# Nanobody variants against Q9LMT1

The nanobody covered a patch of its target, the protein with UniProt accession Q9LMT1, where strands and loops lay beside a helical region. This surface mixed hydrophobic side chains and exposed backbone with charged residues. Every structure here was computed, and each change in binding is a prediction rather than a measurement.

Target sequence: MLEKESDLTAMEKPNNKHAADSFSSEDLVSPVKKAKKSEEVSGGGEAVAAVGNREAEEDKPSFVSEEKKEFLVEADVAEDKGARHTMEDVWVVLPDASLDFPGTLRCAHFAIYDGHGGRLAAEFAKKHLHLNVLSAGLPRELLDVKVAKKAILEGFRKTDELLLQKSVSGGWQDGATAVCVWILDQKVFVANIGDAKAVLARSSTTNELGNHTEAGNPLKAIVLTREHKAIYPQERSRIQKSGGVISSNGRLQGRLEVSRAFGDRHFKKFGVSATPDIHAFELTERENFMILGCDGLWEVFGPSDAVGFVQKLLKEGLHVSTVSRRLVKEAVKERRCKDNCTAIVIVFKRV

Starting nanobody (VHH, 125 residues): QVQLVESGGGLVQAGGSLRLSCAASGSIESSYAMGWYRQAPGKQRELVAAILSKGSTRYADSVKGRFTISRGNAKNTVYLQMNSLSVEDTAVYYCAAEVMTESEETGFWITTFYWGQGTQVTVSS

Predicted complex (target, then binder):
């Protein structure tokens, strides 16, 4: 645990806290459909294939005479079954996530889907969510935060709609929580349903008085996501108004602890939602790295503890792939996490 | 805004036991973890034990099997049962809490560490 109190007044304003007015959206036109290309992300994928976008041909003058690359994004994942015999966590690591939707905006995508009742819902989300978000108009040329959030929201809705159709025809009862990140240019978008969590490691802002230099001052842990459990007031209200019963063990109908997830088709009528919380913030020199984790990681690491662990390893010069592996190894081997454990570490390097 | 009050320290003979307690007051809407650190003369402060909000516990290697951390009936109280004490356990013991609160101004959640004033534990040989 870190010893220093935090003072974090520089975070961007909230964008998703007001359910009633999140998108006081006028008739923003949804992005046009692009030619679809099926992309199958095989299980166990570690590296994202580099997408070879050719630069403009030499016979065309370019108005893009200066590209401002303030930082490099490096990320990797690690996973472990823990004490379980099955692995129901699924992940995505795409430092270049443009797919068939080329554009001038940088696009990176990272996600953890924590499956329950099987991995079918998590695998479905891995295959479809990002494509559905792109198809819904995630900006590729000119960043517009409201358009991006709308595309993400629609992507979640469409993915769950299709998953529920597949679940009916296939007899699936699987569900999955999600924690997702998109990076567009210098904006980070975080979306979640359920109890997986994203944590940002950020330099303190007590301005230069606080001595927050490379002298090894602890980074502050900022939790970017709110858990969605049936017992939490906002979630409980929706569930009870839908006729759901939250038992004394805190579970909907005695069975489901989370109040938001993909799938879980038998619980959708009781107010289980795939509607995400969506937050965005600007990358500056203060944002050092992010940790995405399933609930197994966070059972044995507090946010500040995880940030401190990762910071120490990064300061020792370890590559992000080693850092992610050591984080999960610590959780499982030393801290005896018994659940599936998956973590993605995303490092922002200034260049 | 959060105050931590330790009690239960004192002088004890080697092989003996002590039970430390820590009570939190103030705004504790969401505590992520509570625990104990110690600082012996000439040494850096080190984690002794922690308990997370879901009940998961942590122990330093040097105290495993001898010390037990637990929560009271009210979740704002944490205990450290220390058994089989030795001279090497002599230190100032600090309660700590990691508290998460919602910031309406930023829309994110801030974690802050709070520390107690410390309680002396002295183990005589």
């Amino acid at each position: 645990m870190l010893e220093k109190e935090s003072d974090l007044t520089a975070m961007e304003k909230p964008n998703n806290k007001h359910a009633a007015d999140s998108f006081s959206s006028e008739d923003l036109v949804s992005p046009v459909k692009k030619a679809k290309k099926s992309e199958e992300v095989s299980g166990g994928g570690e590296a994202v294939a580099a997408v070879g976008n050719r630069e403009a041909e030499e016979d065309k003058p370019s108005f893009v005479s200066e590209e401002k690359k303030e930082f490099l994004v490096e990320a990797d994942v690690a996973e472990d079954k823990g004490a379980r015999h099955t692995m129901e966590d699924v992940w995505v690591v795409l430092p270049d996530a443009s797919l068939d939707f080329p554009g001038t905006l940088r696009c990176a995508h990272f996600a953890i889907y924590d499956g329950h009742g099987g991995r079918l819902a998590a695998e479905f989300a891995k295959k479809h969510l990002h494509l559905n978000v792109l198809s819904a108009g995630l900006p590729r040329e000119l960043l517009d935060v409201k358009v991006a959030k709308k595309a993400i929201l629609e992507g979640f809705r469409k993915t769950d709609e299709l998953l529920l159709q597949k679940s009916v025809s296939g007899g699936w009862q699987d569900g999955a929580t999600a924690v997702c990140v998109w990076i567009l240019d210098q904006k980070v978008f975080v979306a979640n349903i359920g109890d997986a969590k994203a944590v940002l490691a950020r330099s303190s802002t007590t301005n230069e008085l606080g001595n927050h230099t490379e002298a090894g001052n602890p980074l502050k842990a900022i939790v970017l996501t709110r858990e969605h459990k049936a017992i939490y007031p906002q979630e409980r209200s929706r569930i009870q108004k839908s006729g759901g019963v939250i038992s004394s063990n805190g579970r909907l109908q005695g069975r489901l602890e989370v109040s938001r997830a993909f799938g879980d088709r038998h619980f959708k009528k009781f107010g289980v939602s795939a509607t995400p919380d969506i937050h965005a913030f600007e990358l500056t020199e203060r944002e050092n790295f992010m940790i995405l984790g399933c609930d197994g990681l966070w059972e044995v690491f507090g946010p500040s503890d995880a940030v401190g662990f990762v910071q120490k390893l990064l300061k020792e010069g370890l590559h992000v792939s080693t850092v992610s592996r050591r984080l999960v190894k610590e959780a499982v081997k030393e801290r005896r996490c018994k659940d599936n454990c998956t973590a993605i570490v995303i490092v922002f390097k200034r260049v | 805004q959060v105050q931590l009050v330790e009690s239960g320290g004192g002088l004890v003979q080697a092989g003996g036991s002590l039970r430390l307690s820590c009570a939190a007051s103030g705004s504790i809407e969401s505590s992520y973890a509570m625990g104990w650190y110690r600082q012996a003369p000439g040494k850096q402060r080190e984690l002794v034990a922690a308990i997370l909000s879901k009940g998961s516990t942590r122990y330093a290697d040097s105290v495993k099997g001898r010390f037990t951390i637990s929560r009271g009936n009210a979740k704002n109280t944490v205990y450290l049962q220390m058994n089989s004490l030795s001279v090497e356990d002599t230190a100032v013991y600090y309660c700590a809490a990691e508290v998460m609160t919602e910031s309406e101004e930023t829309g994110f959640w801030i974690t802050t560490f709070y520390w107690g004033q410390g309680t002396q534990v002295t183990v005589s040989s």

Numbering runs sequentially along each chain and follows no antibody scheme. At the start, the binder's CDR3 lay across the target's Ile222 to Arg226 stretch and also reached Ser304. CDR1 rested against target Gly302 and Pro303, while CDR2 met Glu299, Val300 and Arg335.

## Trial 1: phenylalanine 108 to leucine

Swapping CDR3 phenylalanine 108 to leucine was predicted to be very harmful. The ring had nestled among target Ile222, Leu224, His279 and Phe281, whereas the variant could not be placed reliably. Leucine is also hydrophobic, but probably lacked the broad, flat face needed to cover this patch.

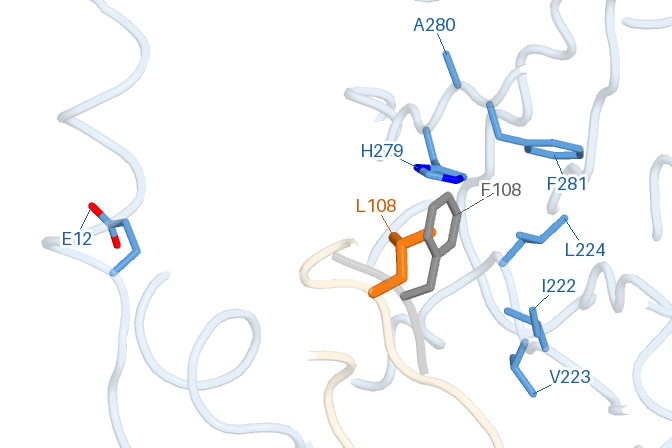
Phenylalanine 108 (old side chain, gray) to leucine (new, orange), with target residues including Ile222, Leu224, His279 and Phe281 in blue. The close-ups each come from a single predicted structure, whose polar contacts are dashed; the text goes by what most predictions agree on, which may be fewer bonds.

## Trial 2: glutamate 98 to tyrosine

With CDR3 glutamate 98 changed to tyrosine, the nanobody was expected to be a far weaker binder than the parent sequence. Glutamate had hydrogen-bonded to target Ser304, and no dependable binding mode emerged with tyrosine. A bulky ring may have been unable to fit where the flexible carboxylate met the serine.

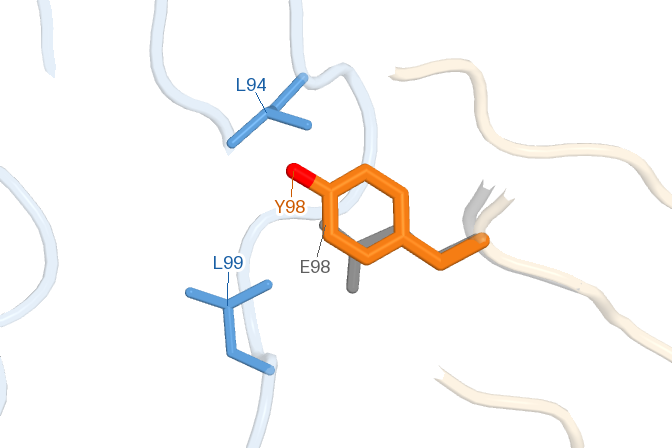
Glutamate 98 to tyrosine, with the old binder laid onto the new pose near target Leu94 and Leu99.

## Trial 3: serine 103 to leucine

Changing CDR3 serine 103 to leucine probably underperformed in silico, and the parent sequence was retained. Serine had no consistent partner. Leucine lay against target Pro14 and Lys17, with the nanobody in a different orientation, so these new contacts may have come at the expense of the original fit.

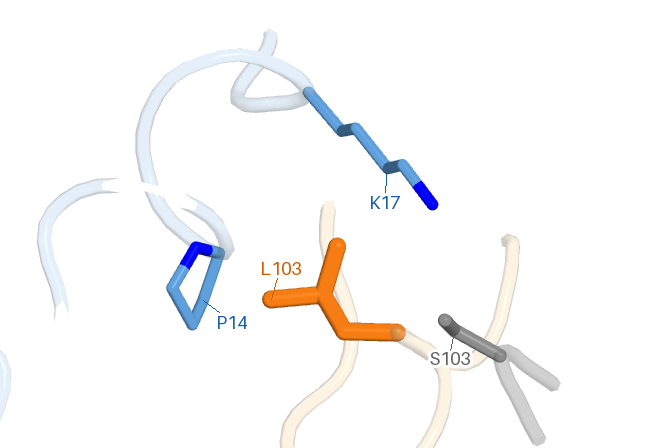
Serine 103 to leucine, with the old binder superimposed on the new pose beside target Pro14 and Lys17.

## Trial 4: serine 103 to aspartate

The swap of serine 103 to aspartate was predicted to be beneficial, and this variant became the parent sequence. Where serine had been unengaged, aspartate formed a salt bridge with target Lys220. The binder shifted, bringing its Ile110 against the same lysine while its Glu98 lost the hydrogen bond to target Ser304. Charge pairing, which neither serine nor leucine could offer, plausibly explained the gain.

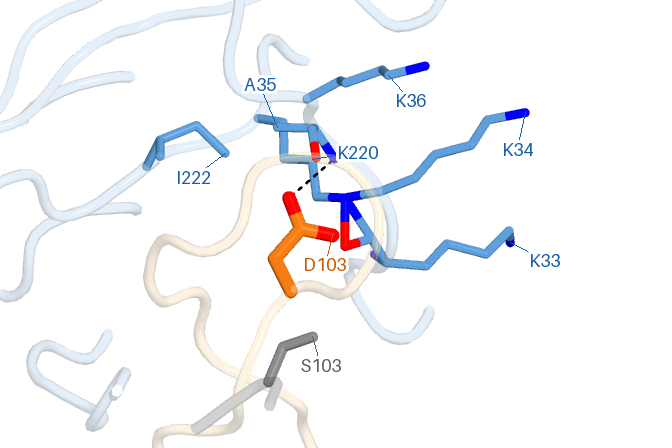
Serine 103 to aspartate, with target Lys220, Ile222 and the Lys33 to Lys36 stretch.

## Trial 5: threonine 106 to asparagine

Changing CDR3 threonine 106 to asparagine gave a design predicted to bind much more weakly. Threonine had only grazed target Arg202 and Ile222. In a different binding mode, asparagine hydrogen-bonded to target Ser30 and the backbone of Val32, Lys33 and Lys36. These contacts did not explain so large a loss, though the branched threonine may have helped shape the loop.

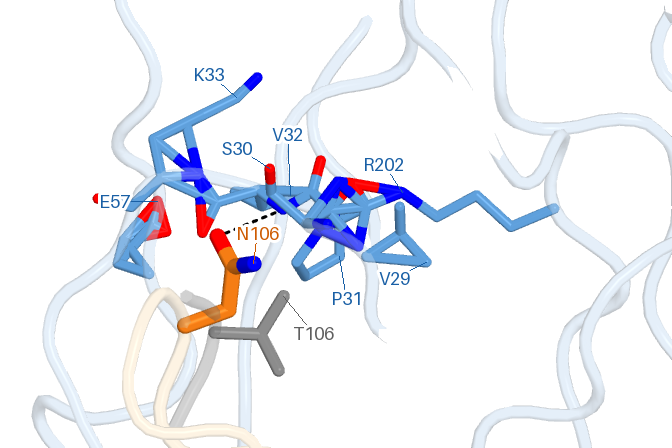
Threonine 106 to asparagine, with the old binder overlaid on the new pose near target Val29 to Lys33 and Arg202.

## Trial 6: isoleucine 110 to serine

Isoleucine 110 to serine, in CDR3, was predicted to be deleterious. Isoleucine had leaned on target Lys220, whereas serine only skimmed Lys220, Ala221 and Ile222. The binder moved, and its Tyr32 picked up target Ser22 and Leu28. A small polar group was probably a poor partner for the hydrocarbon stem of the lysine.

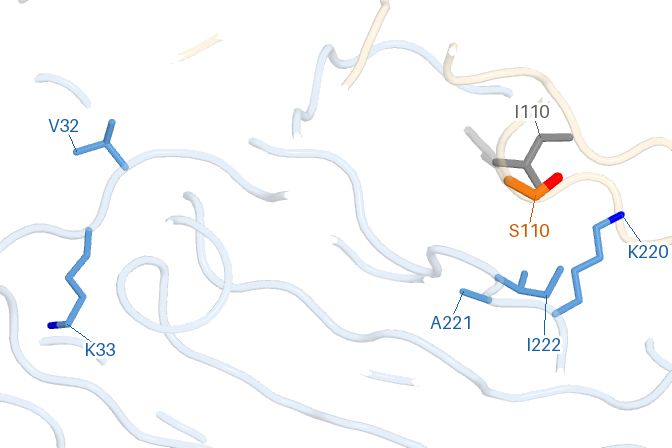
Isoleucine 110 to serine, beside target Lys220, Ala221 and Ile222.

## Trial 7: methionine 100 to tryptophan and glutamate 102 to threonine

Two CDR3 swaps, methionine 100 to tryptophan and glutamate 102 to threonine, together underperformed slightly in silico. In the parent sequence, Met100 had no lasting contact and Glu102 merely brushed target Pro14 and Asn16. The variant sat differently, with tryptophan against target Lys13 and Val223 and threonine hydrogen-bonded to target His18. The added contacts brought no net benefit, and neither swap could be blamed alone.

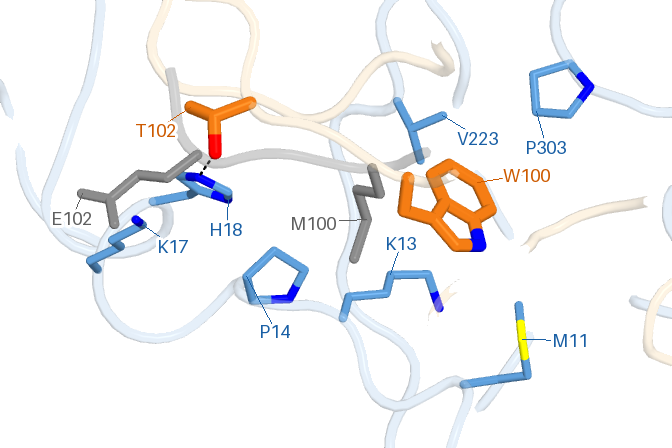
Methionine 100 to tryptophan and glutamate 102 to threonine, with target residues including Lys13, His18 and Val223.

## Trial 8: phenylalanine 108 to arginine

A much weaker binder was expected from changing phenylalanine 108 to arginine. The ring had covered target Ile222, Leu224 and His279, and, as with leucine, the variant found no trustworthy placement. Burying a positive charge on this largely nonpolar patch was probably costly.

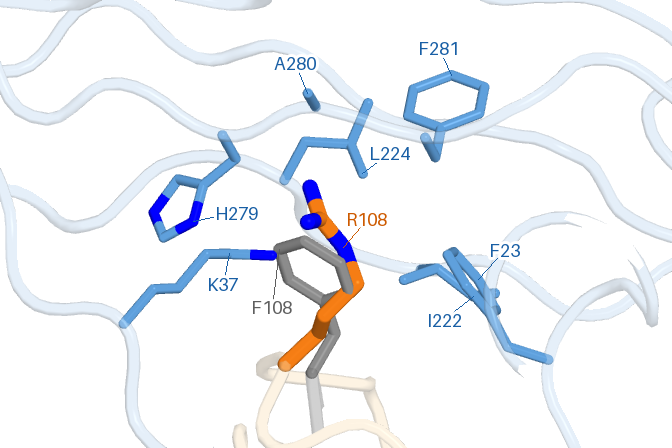
Phenylalanine 108 to arginine, near target Ile222, Leu224, His279 and Phe281.

## Trial 9: methionine 100 to asparagine

Swapping methionine 100 to asparagine was predicted to be harmful. Methionine had lacked a regular partner, while asparagine touched target Lys17 and hydrogen-bonded to its backbone. The binder's CDR1 also moved against target Lys17 and Ser22. As in several earlier trials, new contacts with the target's N-terminal region accompanied a poorer result, without explaining it.

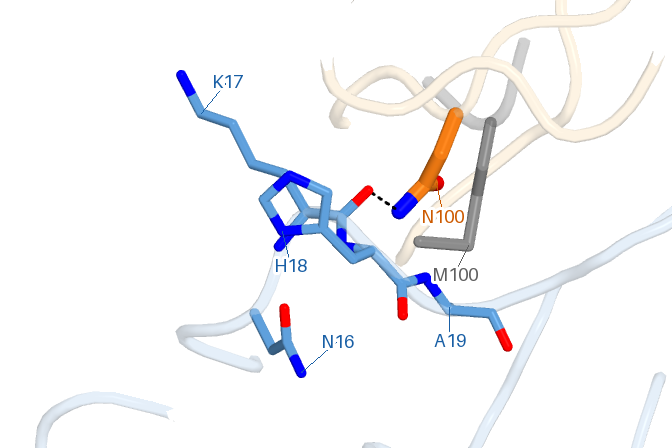
Methionine 100 to asparagine, beside target Asn16 to Ala19.

## Trial 10: leucine 52 to methionine and methionine 100 to glutamate

Combining leucine 52 to methionine in CDR2 with methionine 100 to glutamate in CDR3 gave a variant predicted to bind more tightly. Both swaps were carried forward. Leucine had rested on target Val300, and the longer, more flexible methionine reached Phe301 as well. Position 100, previously unengaged, now lightly touched target Val223.

As the binder settled, its Glu98 regained hydrogen bonding to target Ser304 and its Trp109 lost contact with target Thr225. Broader hydrophobic coverage and the restored bonding may both have helped, but neither swap was tested alone.

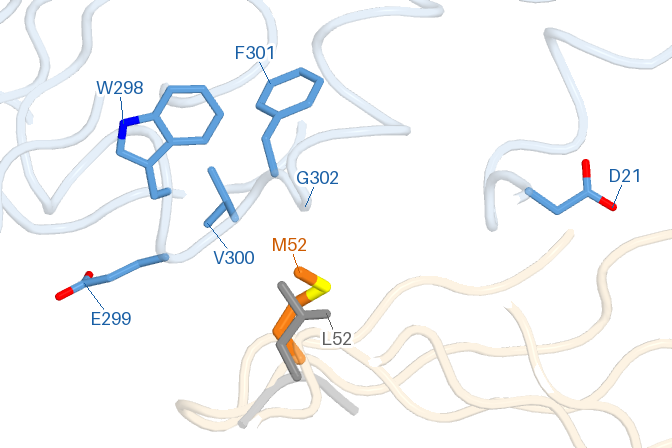
Leucine 52 to methionine, with target Trp298 to Gly302.

## Trial 11: phenylalanine 113 to tyrosine

With CDR3 phenylalanine 113 changed to tyrosine, the variant outperformed the parent sequence in silico and replaced it. Phenylalanine had by then lost steady contact with the target, whereas tyrosine sat against target Ser304 in an adjusted pose. Its hydroxyl may have suited this polar area, although no hydrogen bond from it was seen.

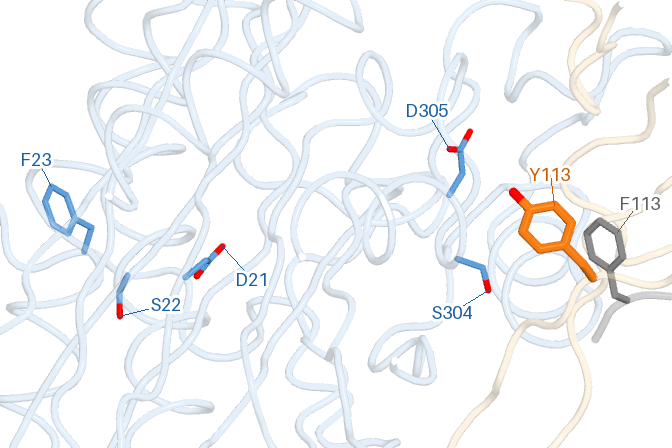
Phenylalanine 113 to tyrosine, near target Ser304, Asp305 and Asp21 to Phe23.

## Trial 12: arginine 58 to valine and tryptophan 109 to glutamine

Arginine 58 to valine in CDR2, together with tryptophan 109 to glutamine in CDR3, was predicted to be deleterious. Arginine had formed a salt bridge with target Asp305 while lying against the like-charged Arg335. Valine touched target Val300 and Arg335, removing both the repulsion and the bridge. Glutamine preserved tryptophan's backbone hydrogen bond to target Val223, but not its packing against Val223 and Arg226.

Despite new hydrogen bonds elsewhere, the shifted binder also lost a salt bridge from its Glu100 to target Arg226 and the contact from its Ile110 to target Lys220. Either swap, or both, could have been responsible.

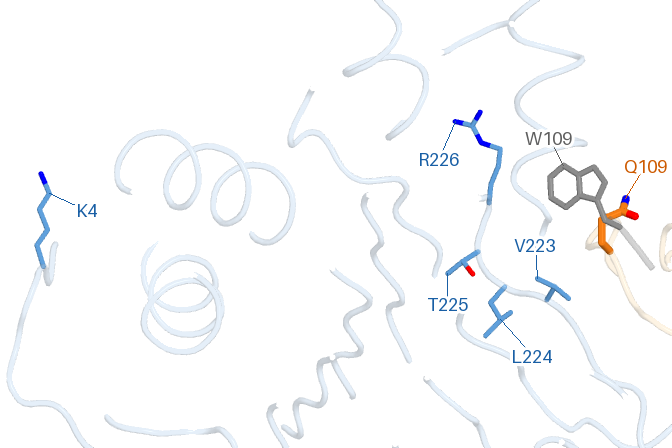
Tryptophan 109 to glutamine, alongside target Val223 to Arg226.

## Trial 13: phenylalanine 108 to glutamate

After the swap of phenylalanine 108 to glutamate, the nanobody was predicted to bind more weakly. Glutamate stayed against target Ile222 but left Leu224 and His279, instead pairing with Arg202 and hydrogen-bonding to Ser22 and Ser25. Binder Glu105 lost its salt bridges to target Arg202 and Arg286. The new acid thus seemed to displace an existing charge partner while giving up the ring's coverage.

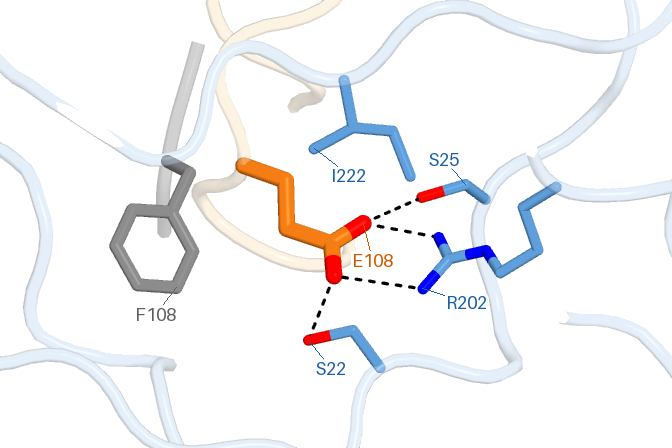
Phenylalanine 108 to glutamate, with the old binder laid onto the new pose among target Ser22, Ser25, Arg202 and Ile222.

## Trial 14: tryptophan 109 to phenylalanine

Changing tryptophan 109 to phenylalanine was predicted to be roughly neutral, and the parent sequence stayed. Phenylalanine kept the backbone hydrogen bond to target Val223 and the contact with Arg226, but no longer lay against Val223. Among other shifts, binder Asp103 regained its salt bridge to target Lys220 as binder Ile110 left that lysine. A smaller aromatic ring appeared sufficient, perhaps aided by these adjustments.

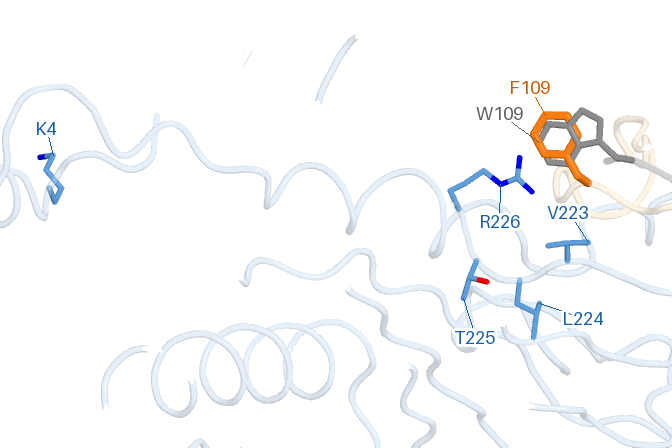
Tryptophan 109 to phenylalanine, alongside target Val223 to Arg226.

## The best design

The variant from trial 11 ranked highest and was expected to be a far stronger binder than the start. It carried leucine 52 to methionine, methionine 100 to glutamate, serine 103 to aspartate and phenylalanine 113 to tyrosine.

Final sequence: QVQLVESGGGLVQAGGSLRLSCAASGSIESSYAMGWYRQAPGKQRELVAAIMSKGSTRYADSVKGRFTISRGNAKNTVYLQMNSLSVEDTAVYYCAAEVETEDEETGFWITTYYWGQGTQVTVSS

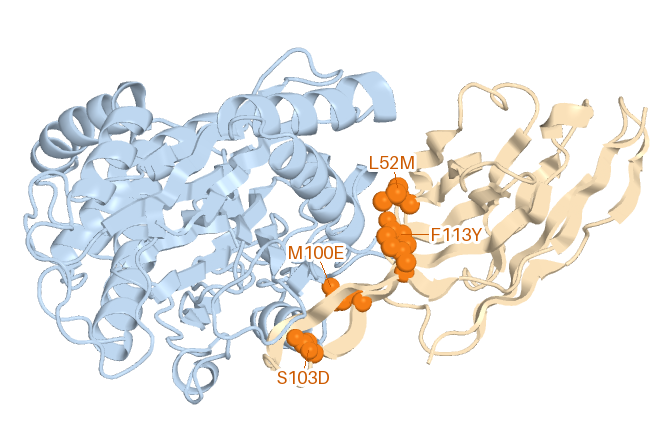
The final complex, with the target pale blue, the binder pale orange and side chains that differ from the start as orange spheres.

## What this target wants from a binder

The predictions favored a CDR3 that paired its backbone with target Ala221 and Val223, through binder Thr111 and Trp109, and covered the nearby side chains. That meant phenylalanine at 108 against target Ile222, Leu224 and His279, an aromatic ring at 109 against Arg226, and hydrophobic isoleucine at 110 against Lys220. In the helical region, they favored binder Glu98 and Tyr113 around target Ser304. Binder Met52 covered target Glu299 to Phe301, though its predicted benefit was seen only together with Glu100.

Acidic side chains suited the surrounding basic residues. In the final model, binder Glu100 paired with target Arg226, and binder Glu105 with target Arg202 and Arg286. Aspartate was also favored at 103, although its salt bridge did not persist in that model.

The predictions argued against leucine or a charged residue at binder position 108, tyrosine at 98, asparagine at 100 or 106, and serine at 110. They also gave no reason to trade the existing interface for new contacts with the target's N-terminal region.